# Side-chain swaps in an antibody Fv designed against L-dopachrome isomerase

Target, L-dopachrome isomerase: MPVIHTHVSTPLSAEQRERIKTAYGQAITAVPGKSEGWLMCPFESDMPIYFAGDDSKPAAYVEVNVFGSDVPRSAWEQLTQSIMKALNEELGIPNDRTYIRYTATTDWGWNGSNF

Starting Fv, with the heavy chain (HC) and light chain (LC) each numbered sequentially: VH: QVQLTESGPGLVAPSQSLSITCTVSGFSLTSFRVHWVRQPPGKGLEWLVVIYYNGSADYNSALKSRLSISKDNSKSQVFLKMNSLQTDDTAMYYCARDGGLDYWGQGTTLTVSS VL: DIELTQSPATLSVTPGDSVSLSCRASQSVYMFLHWYQQKSHESPRLLIKYTTDLESGIPSRFSGSGSGTDFTLSINSVETEDFGMYFCQQAFEDKWTFGGGTKLEIK

This is the structural model for those sequences.
Amino acid sequence: MPVIHTHVSTPLSAEQRERIKTAYGQAITAVPGKSEGWLMCPFESDMPIYFAGDDSKPAAYVEVNVFGSDVPRSAWEQLTQSIMKALNEELGIPNDRTYIRYTATTDWGWNGSNF
Amino acid sequence: QVQLTESGPGLVAPSQSLSITCTVSGFSLTSFRVHWVRQPPGKGLEWLVVIYYNGSADYNSALKSRLSISKDNSKSQVFLKMNSLQTDDTAMYYCARDGGLDYWGQGTTLTVSS
Amino acid sequence: DIELTQSPATLSVTPGDSVSLSCRASQSVYMFLHWYQQKSHESPRLLIKYTTDLESGIPSRFSGSGSGTDFTLSINSVETEDFGMYFCQQAFEDKWTFGGGTKLEIK
């Protein structure tokens, strides 16, 4: 059960969102045992983001949360490249103004119960 | 369908200012960034500036004191200004769309000569 | 600034030859490296984006490879329409930089 929660300071059209969602569906397979079939992709756009006290240029904050433990560092590295490529290509967000936070936990609820 | 067209003065005297316009069609300036790039005769490409969706900009650091950029989203126009022109500012000036990196204007020639 | 070094400066070939053009970056640009073609009296034309992604309408004889600091544009079986200048560009930073170019010319 993976989540890629995207926060951007730019506008986000439905077409841009669809292309980013598609890229995320491919990217999540870098995490062992994860697929688009369980992937949730929340998007928040047009939000103020200050980086180093400055909001004059586009910025992004992405949270990647997965059910599990012991996710290989190489999986996170692949996700970083894929997510930054998608946000740069679609939204023109500078790579040095994008943060991605990774979390794995076994404390996960779904369909009326916990894992 | 996507088109960028540069227009400018052609010939300008040294120490004067350049003002050139990029007129775009087939896309919105609220959805795509626009860059300016120049090419001196027989030489390579030099990046000048990018303007973001919200009108903020990043400049080539060597030229930053002489450059400014703005836009009018409703007119689909991006405006480049360069002060204190010298003969080595003679070049073809292109505007280009970011976001696919696939559309360039045909360019406009600037000659800086007395 | 990130410097891009292209080699060779000139490449003389016969149509039908296969060629490789090199671009080297002064620091890692990851996959954020793009390739352009420029013919005489024309604006640059995007060929390859993000190292390997062939732009729509570009012939499949063009391909890109590499990562980090070392990148290659390959042309399988050069055609007469392929002669011209080739530039690499980094867009890892929004402050773009371009290589000095490789001229592909008829032998």

All structures and effects on binding described here were computed, and none was measured in the laboratory.

## Contacts with the target's loops and Lys85

The first mutant carried HC Y52Q, replacing a CDR-H2 tyrosine that lay against target Lys57 and Pro58. With this swap in place, the binder appeared in the prediction to underperform the starting design by a wide margin. The mutant could not be placed reliably on the target, so its contacts were unknown. An aromatic ring offers a broad face to a proline and to the aliphatic stem of a lysine, which a flexible, polar glutamine probably could not replace.

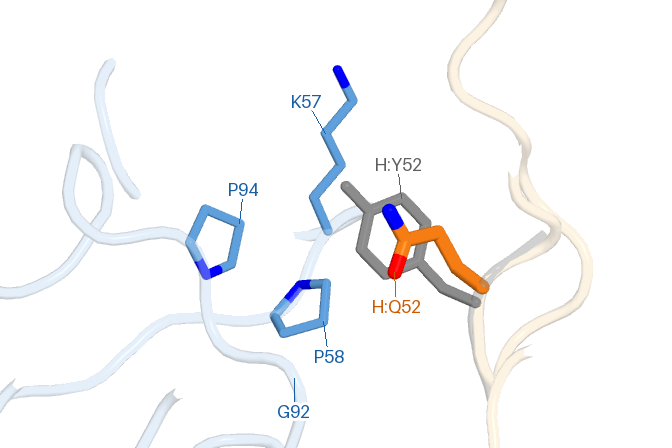
HC Y52Q near target Lys57, Pro58, Gly92 and Pro94, with the old side chain in gray, the new one in orange and target residues in blue. Each close-up shows one of several predicted models, with close polar atoms joined by dashes; the discussion ignores those that don't recur across predictions.

HC R33G removed a CDR-H1 arginine that rested on target Gly92 and hydrogen-bonded to its backbone. Against the starting design, the swap was predicted to leave the Fv a much poorer binder. Again, no dependable binding mode emerged. A target glycine leaves its backbone exposed, and the long arginine side chain presumably provided both the reach and the hydrogen-bond donor to engage it.

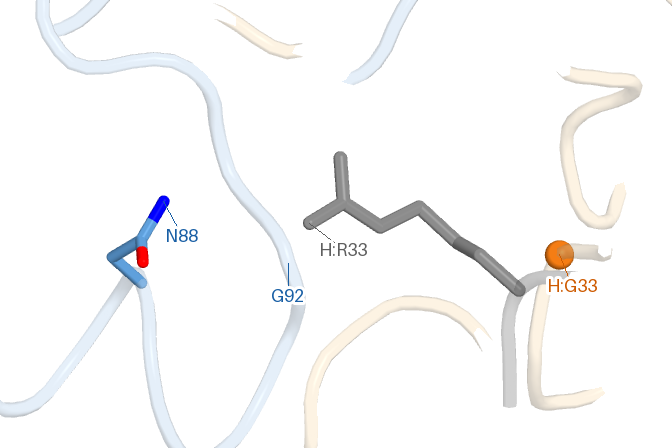
HC R33G with target Asn88 and Gly92.

LC D53G took away the CDR-L2 aspartate that formed a salt bridge with target Lys85. Relative to the starting design, this mutant probably bound far more weakly, according to the model. Its position on the target was uncertain. Loss of the charge pair was the simplest explanation, although glycine may also have loosened the loop.

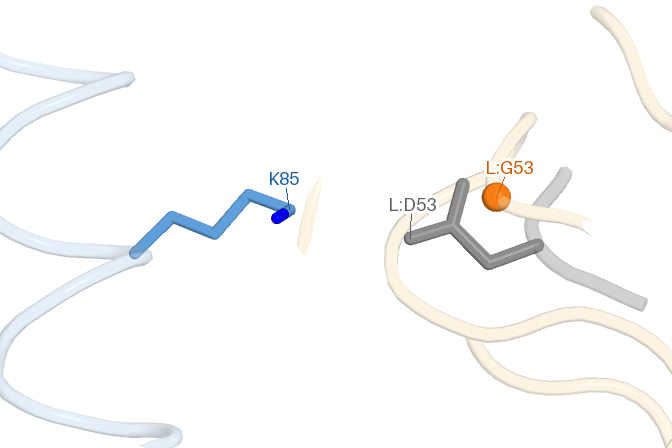
LC D53G with target Lys85.

## The helix ends and the loop around Pro11

HC G99H added a side chain in CDR-H3, where the glycine had only grazed target Glu89. The mutant's affinity was estimated to be higher than that of the starting design, and it became the best design so far. The histidine lay along target Glu89, Glu90, Leu91 and Gly92 and hydrogen-bonded to the Glu90 backbone, while LC Met31 gained contact with target Lys85. A polar ring likely suited this spot because it could fill empty space and also bond to the acidic end of the helix.

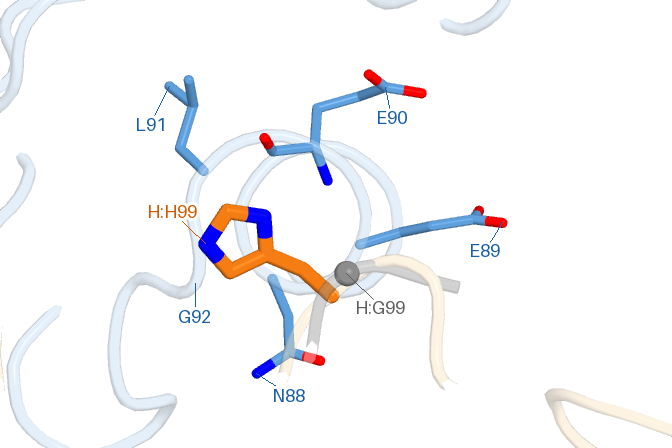
HC G99H with target Asn88, Glu89, Glu90, Leu91 and Gly92.

LC Y30V shortened a CDR-L1 residue that had made only marginal contact with target Gln81. With valine in place, the binder appeared in the model to outbind the best design so far, and the swap was kept alongside HC G99H. Although smaller, the valine settled against Gln81. A compact, branched side chain may have fitted beside the helix more readily than the long tyrosine.

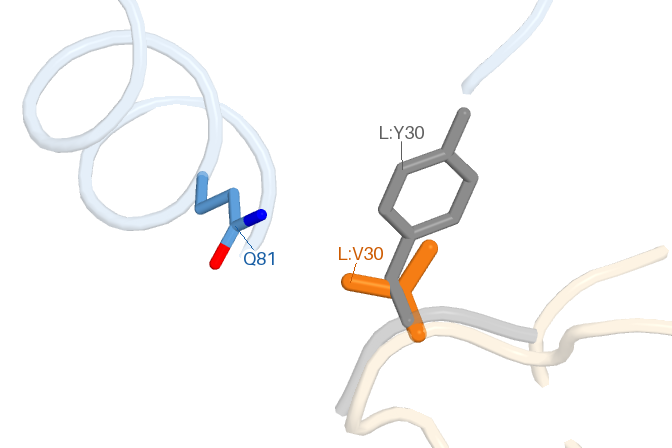
LC Y30V with target Gln81.

The next mutant was HC T30L+Y53H. In the best design so far, HC Thr30 brushed target Pro11, while HC Tyr53 contacted target Thr10, Pro11 and Pro58 and hydrogen-bonded to the Ser9 backbone. The pair was predicted to make the Fv a better binder, and both swaps were carried forward. Leu30 still only brushed Pro11, and His53 kept the tyrosine's packing without its hydrogen bond. These contacts did not explain the gain, and neither swap was tested alone.

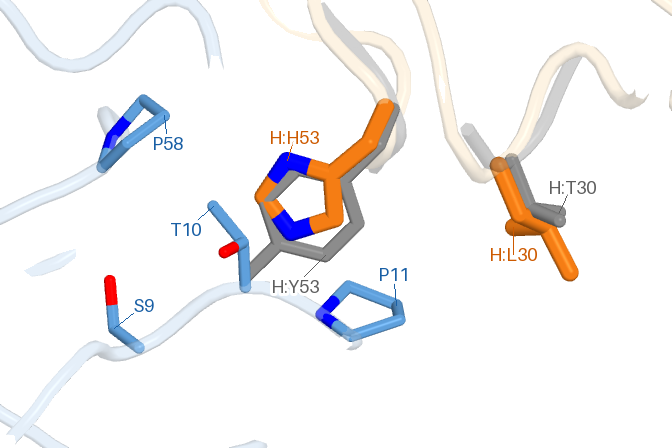
HC T30L+Y53H with target Ser9, Thr10, Pro11 and Pro58.

## The helix face beneath CDR-L1

LC F32W enlarged a ring that sat against target Met84, Lys85, Asn88 and Asn95. Relative to the best design so far, the mutant was expected to bind much worse. Tryptophan reached the same residues, but LC Tyr50 lost its hydrogen bonds to target Asn88 and the Glu89 backbone, and LC Lys49 no longer packed against Glu89. The larger ring may have displaced the neighboring binder residues from the helix.

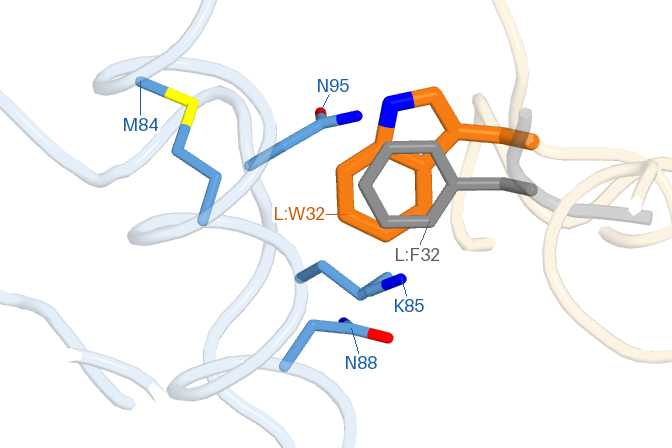
LC F32W with target Met84, Lys85, Asn88 and Asn95.

LC F32R replaced the same phenylalanine, with the same contacts, by a charged chain. This mutant's affinity was estimated to be far lower than that of the best design so far. The arginine hydrogen-bonded to the target Gln81 backbone and touched Lys85, but left Met84, Asn88 and Asn95. LC Met31 also lost its hold on the helix, and LC Tyr50 its bond to the Glu89 backbone. A flexible cation beside Lys85 was probably a poor substitute for a neutral ring.

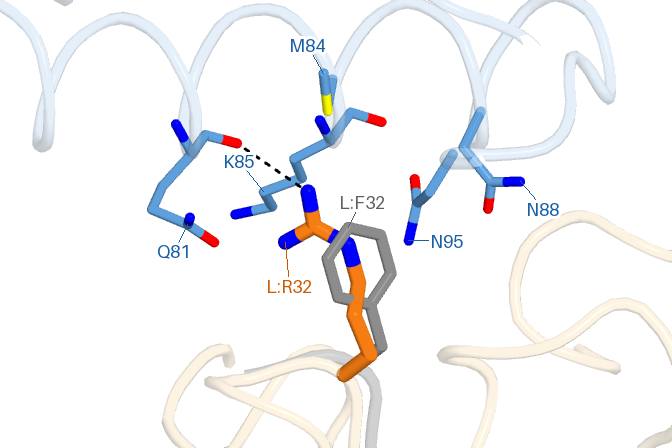
LC F32R with target Gln81, Met84, Lys85, Asn88 and Asn95.

## Backbone hydrogen bonds and CDR-H3

HC S56N altered a serine that hydrogen-bonded to the backbone of the target's own Ser56. With asparagine in place, the binder appeared to match the best design so far in predicted affinity, and the swap was not kept. Asparagine preserved the bond and added packing on that serine. Elsewhere, HC Tyr52 lost contact with target Pro94, and LC Asp94 no longer sat near the like-charged target Asp96. Either small polar residue seemed adequate here.

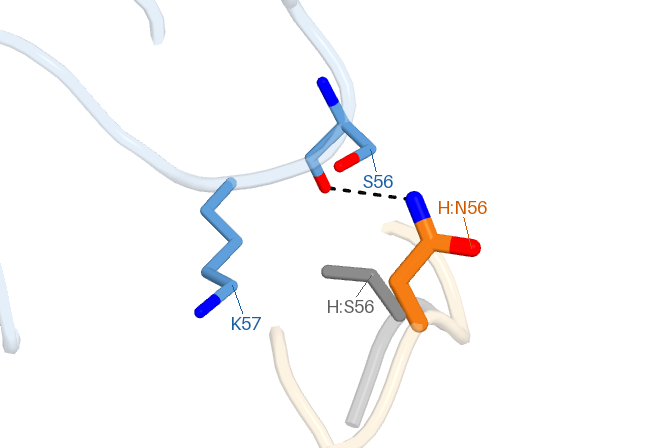
HC S56N with target Ser56 and Lys57.

LC F92Y added a hydroxyl to a CDR-L3 residue whose backbone hydrogen-bonded to target Asn95. The swap was predicted to leave binding essentially unchanged, so phenylalanine stayed. Tyrosine made the same bond, and a main-chain interaction would plausibly be indifferent to so small a change in the ring.

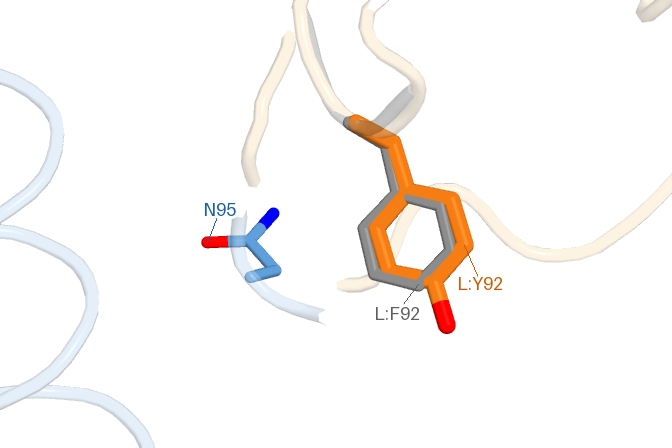
LC F92Y with target Asn95.

HC S31G+H99G placed glycines in CDR-H1 and CDR-H3. The backbone of HC Ser31 had bonded to target Gln16, and HC His99 had lain against target Glu89 and Glu90, hydrogen-bonding to the latter. Relative to the best design so far, the mutant probably bound worse, as modelled. The glycines barely reached Gln16 and Glu89, and HC Tyr52 and LC Lys49 lost packing on target Pro94 and Glu89, respectively. The decline agreed with the earlier benefit of His99, though S31G may have contributed.

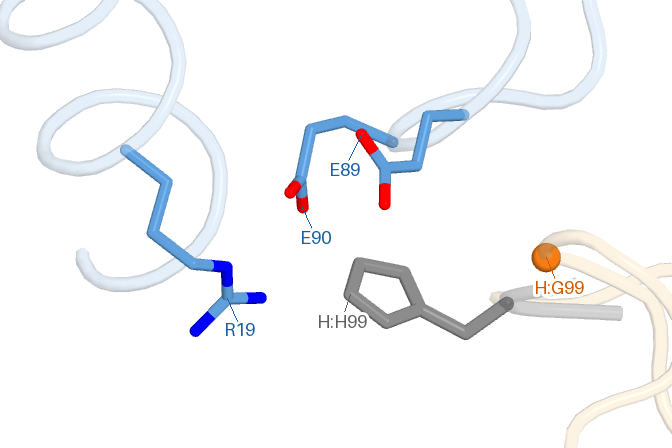
HC H99G, from the S31G+H99G mutant, with target Arg19, Glu89 and Glu90.

## CDR-H2 and CDR-L2

HC S56Y+LC Y50G changed both chains. HC Ser56 had bonded to the target Ser56 backbone, while LC Tyr50 had covered target Lys85 and Glu89 and hydrogen-bonded to Asn88 and the Glu89 backbone. The mutant's affinity was estimated to be lower than that of the best design so far. HC Tyr56 traded the hydrogen bond for packing on target Ser56 and Lys57, LC Gly50 scarcely met the helix, and LC Asp94 gained a salt bridge with target Lys57. The new contacts apparently did not make up for those lost, but the cost could not be divided between the swaps.

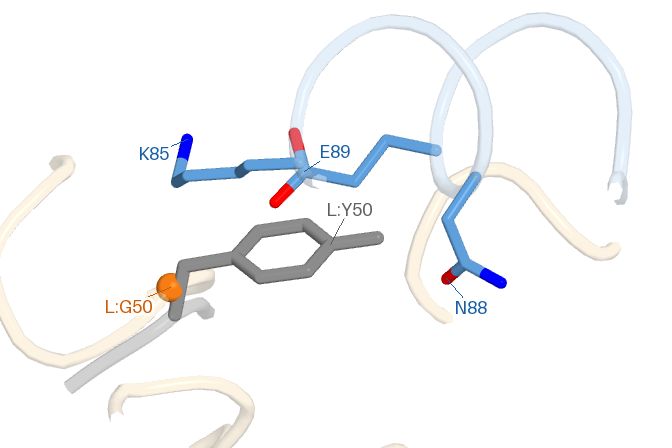
LC Y50G, from the HC S56Y+LC Y50G mutant, with target Lys85, Asn88 and Glu89.

HC N54D converted an amide to a carboxylate at a residue that hydrogen-bonded to the target Ser56 backbone. With this swap, the binder appeared in the prediction to fall far short of the best design so far. The aspartate hardly touched Ser56, and the bonds from HC Ser31 to target Gln16 and from HC His99 to target Glu90 disappeared, as did LC Lys49's packing on target Glu89. Aspartate lacks the amide's hydrogen-bond donor, and its charge may also have been repelled by nearby target Asp55.

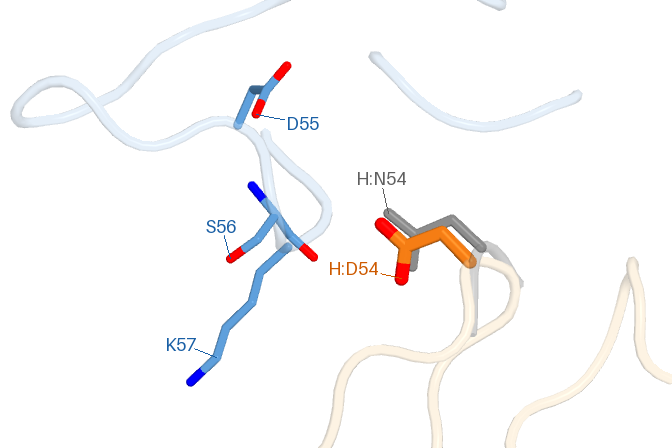
HC N54D with target Asp55, Ser56 and Lys57.

HC D58L+LC Y50S replaced the aspartate that packed against and formed a salt bridge with target Lys57, along with the tyrosine spanning target Lys85, Asn88 and Glu89. Against the best design so far, the pair was predicted to leave the Fv a far poorer binder. No trustworthy arrangement of the complex was obtained. Leucine cannot pair with a charge and serine is much shorter than tyrosine, so either swap, or both, could have been responsible.

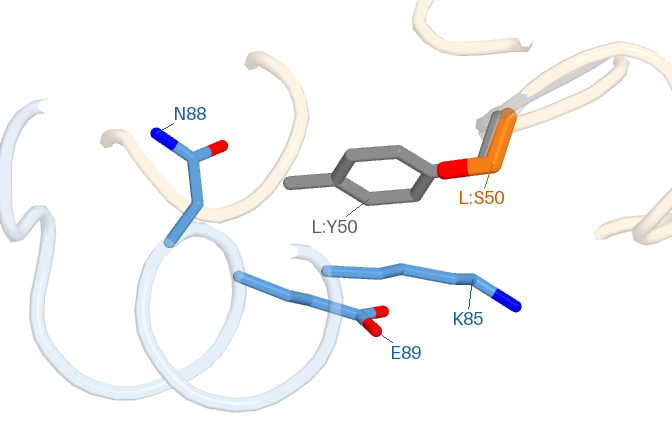
LC Y50S, from the HC D58L+LC Y50S mutant laid onto the earlier design's pose, with target Lys85, Asn88 and Glu89.

## The phenylalanines of CDR-L1 and CDR-H1

LC F32Y added a hydroxyl to the ring contacting target Met84, Lys85, Asn88 and Asn95. Relative to the best design so far, the mutant was expected to bind about the same, and it was not adopted. Tyrosine retained only the Asn88 contact, and LC Val30, Phe92 and Asp94 lost their contacts with target Gln81, Asn95 and Pro94, respectively. The sparser interface did not account for the unchanged result. Taken with the tryptophan and arginine mutants, it suggested a preference for a neutral ring of roughly phenylalanine's size.

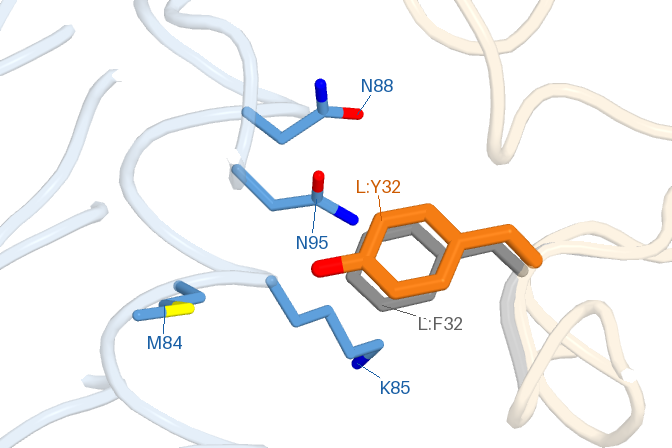
LC F32Y with target Met84, Lys85, Asn88 and Asn95.

HC F32W enlarged a heavy-chain ring that only skimmed target Gln16. This mutant's affinity was estimated to be lower than that of the best design so far. Tryptophan found no stable target contact. HC Ser31 lost its bond to Gln16, HC His99 exchanged its bond to target Glu90 for one to the Glu89 backbone, and LC Lys49 lost packing on Glu89, although HC Ser56 gained packing on target Ser56. The extra bulk may have disturbed the surrounding loops.

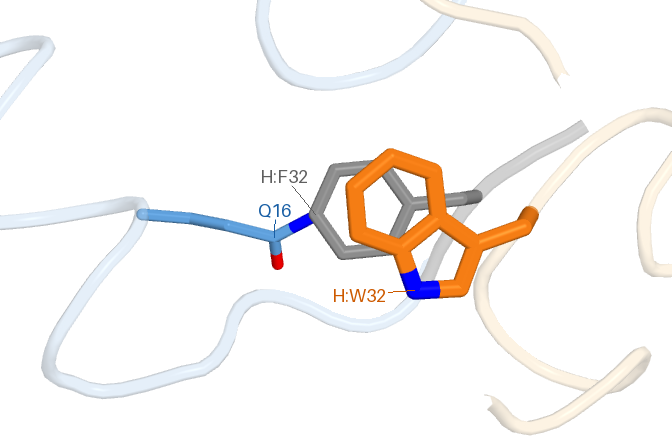
HC F32W with target Gln16.

## The resulting interface

The best design overall combined HC T30L+Y53H+G99H with LC Y30V. It was predicted to bind far better than the starting Fv, with a confidently modelled interface.

Its sequence was: VH: QVQLTESGPGLVAPSQSLSITCTVSGFSLLSFRVHWVRQPPGKGLEWLVVIYHNGSADYNSALKSRLSISKDNSKSQVFLKMNSLQTDDTAMYYCARDHGLDYWGQGTTLTVSS VL: DIELTQSPATLSVTPGDSVSLSCRASQSVVMFLHWYQQKSHESPRLLIKYTTDLESGIPSRFSGSGSGTDFTLSINSVETEDFGMYFCQQAFEDKWTFGGGTKLEIK

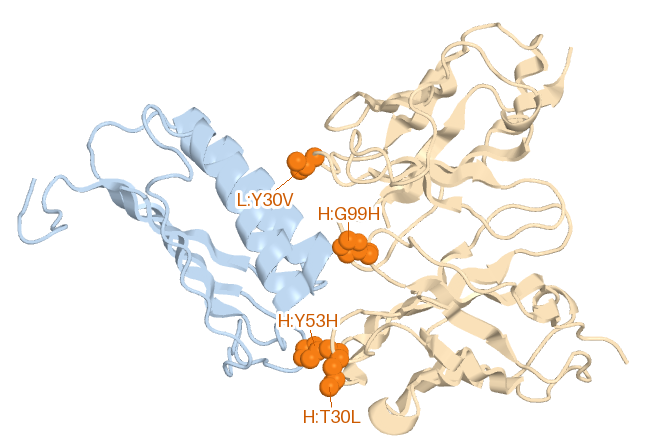
The whole final complex, with the target in pale blue, the binder in pale orange and side chains that differ from the start as orange spheres.

Along the target helix from Gln81 to Glu90, the predictions favored a compact side chain such as valine at LC 30, phenylalanine or tyrosine at LC 32, aspartate at LC 53 opposite Lys85, and histidine at HC 99 beside Glu89 and Glu90. LC Lys49 paired with Glu89, and LC Tyr50 appeared worth keeping, though it was changed only alongside other swaps.

On the target's loops, they favored arginine at HC 33 for the Gly92 backbone, an aromatic ring at HC 52 over Lys57 and Pro58, and a neutral amide at HC 54 for the Ser56 backbone, with serine or asparagine at HC 56. HC Leu30 and His53 near Pro11 were supported only as a pair, and the evidence for HC Asp58 opposite Lys57 also came from a double mutant.

The predictions disfavored tryptophan at position 32 of either chain, arginine at LC 32, aspartate at HC 54, and trimming side chains that made salt bridges or hydrogen bonds. The gains came from mutants that altered a residue only loosely touching the target while leaving those anchors intact.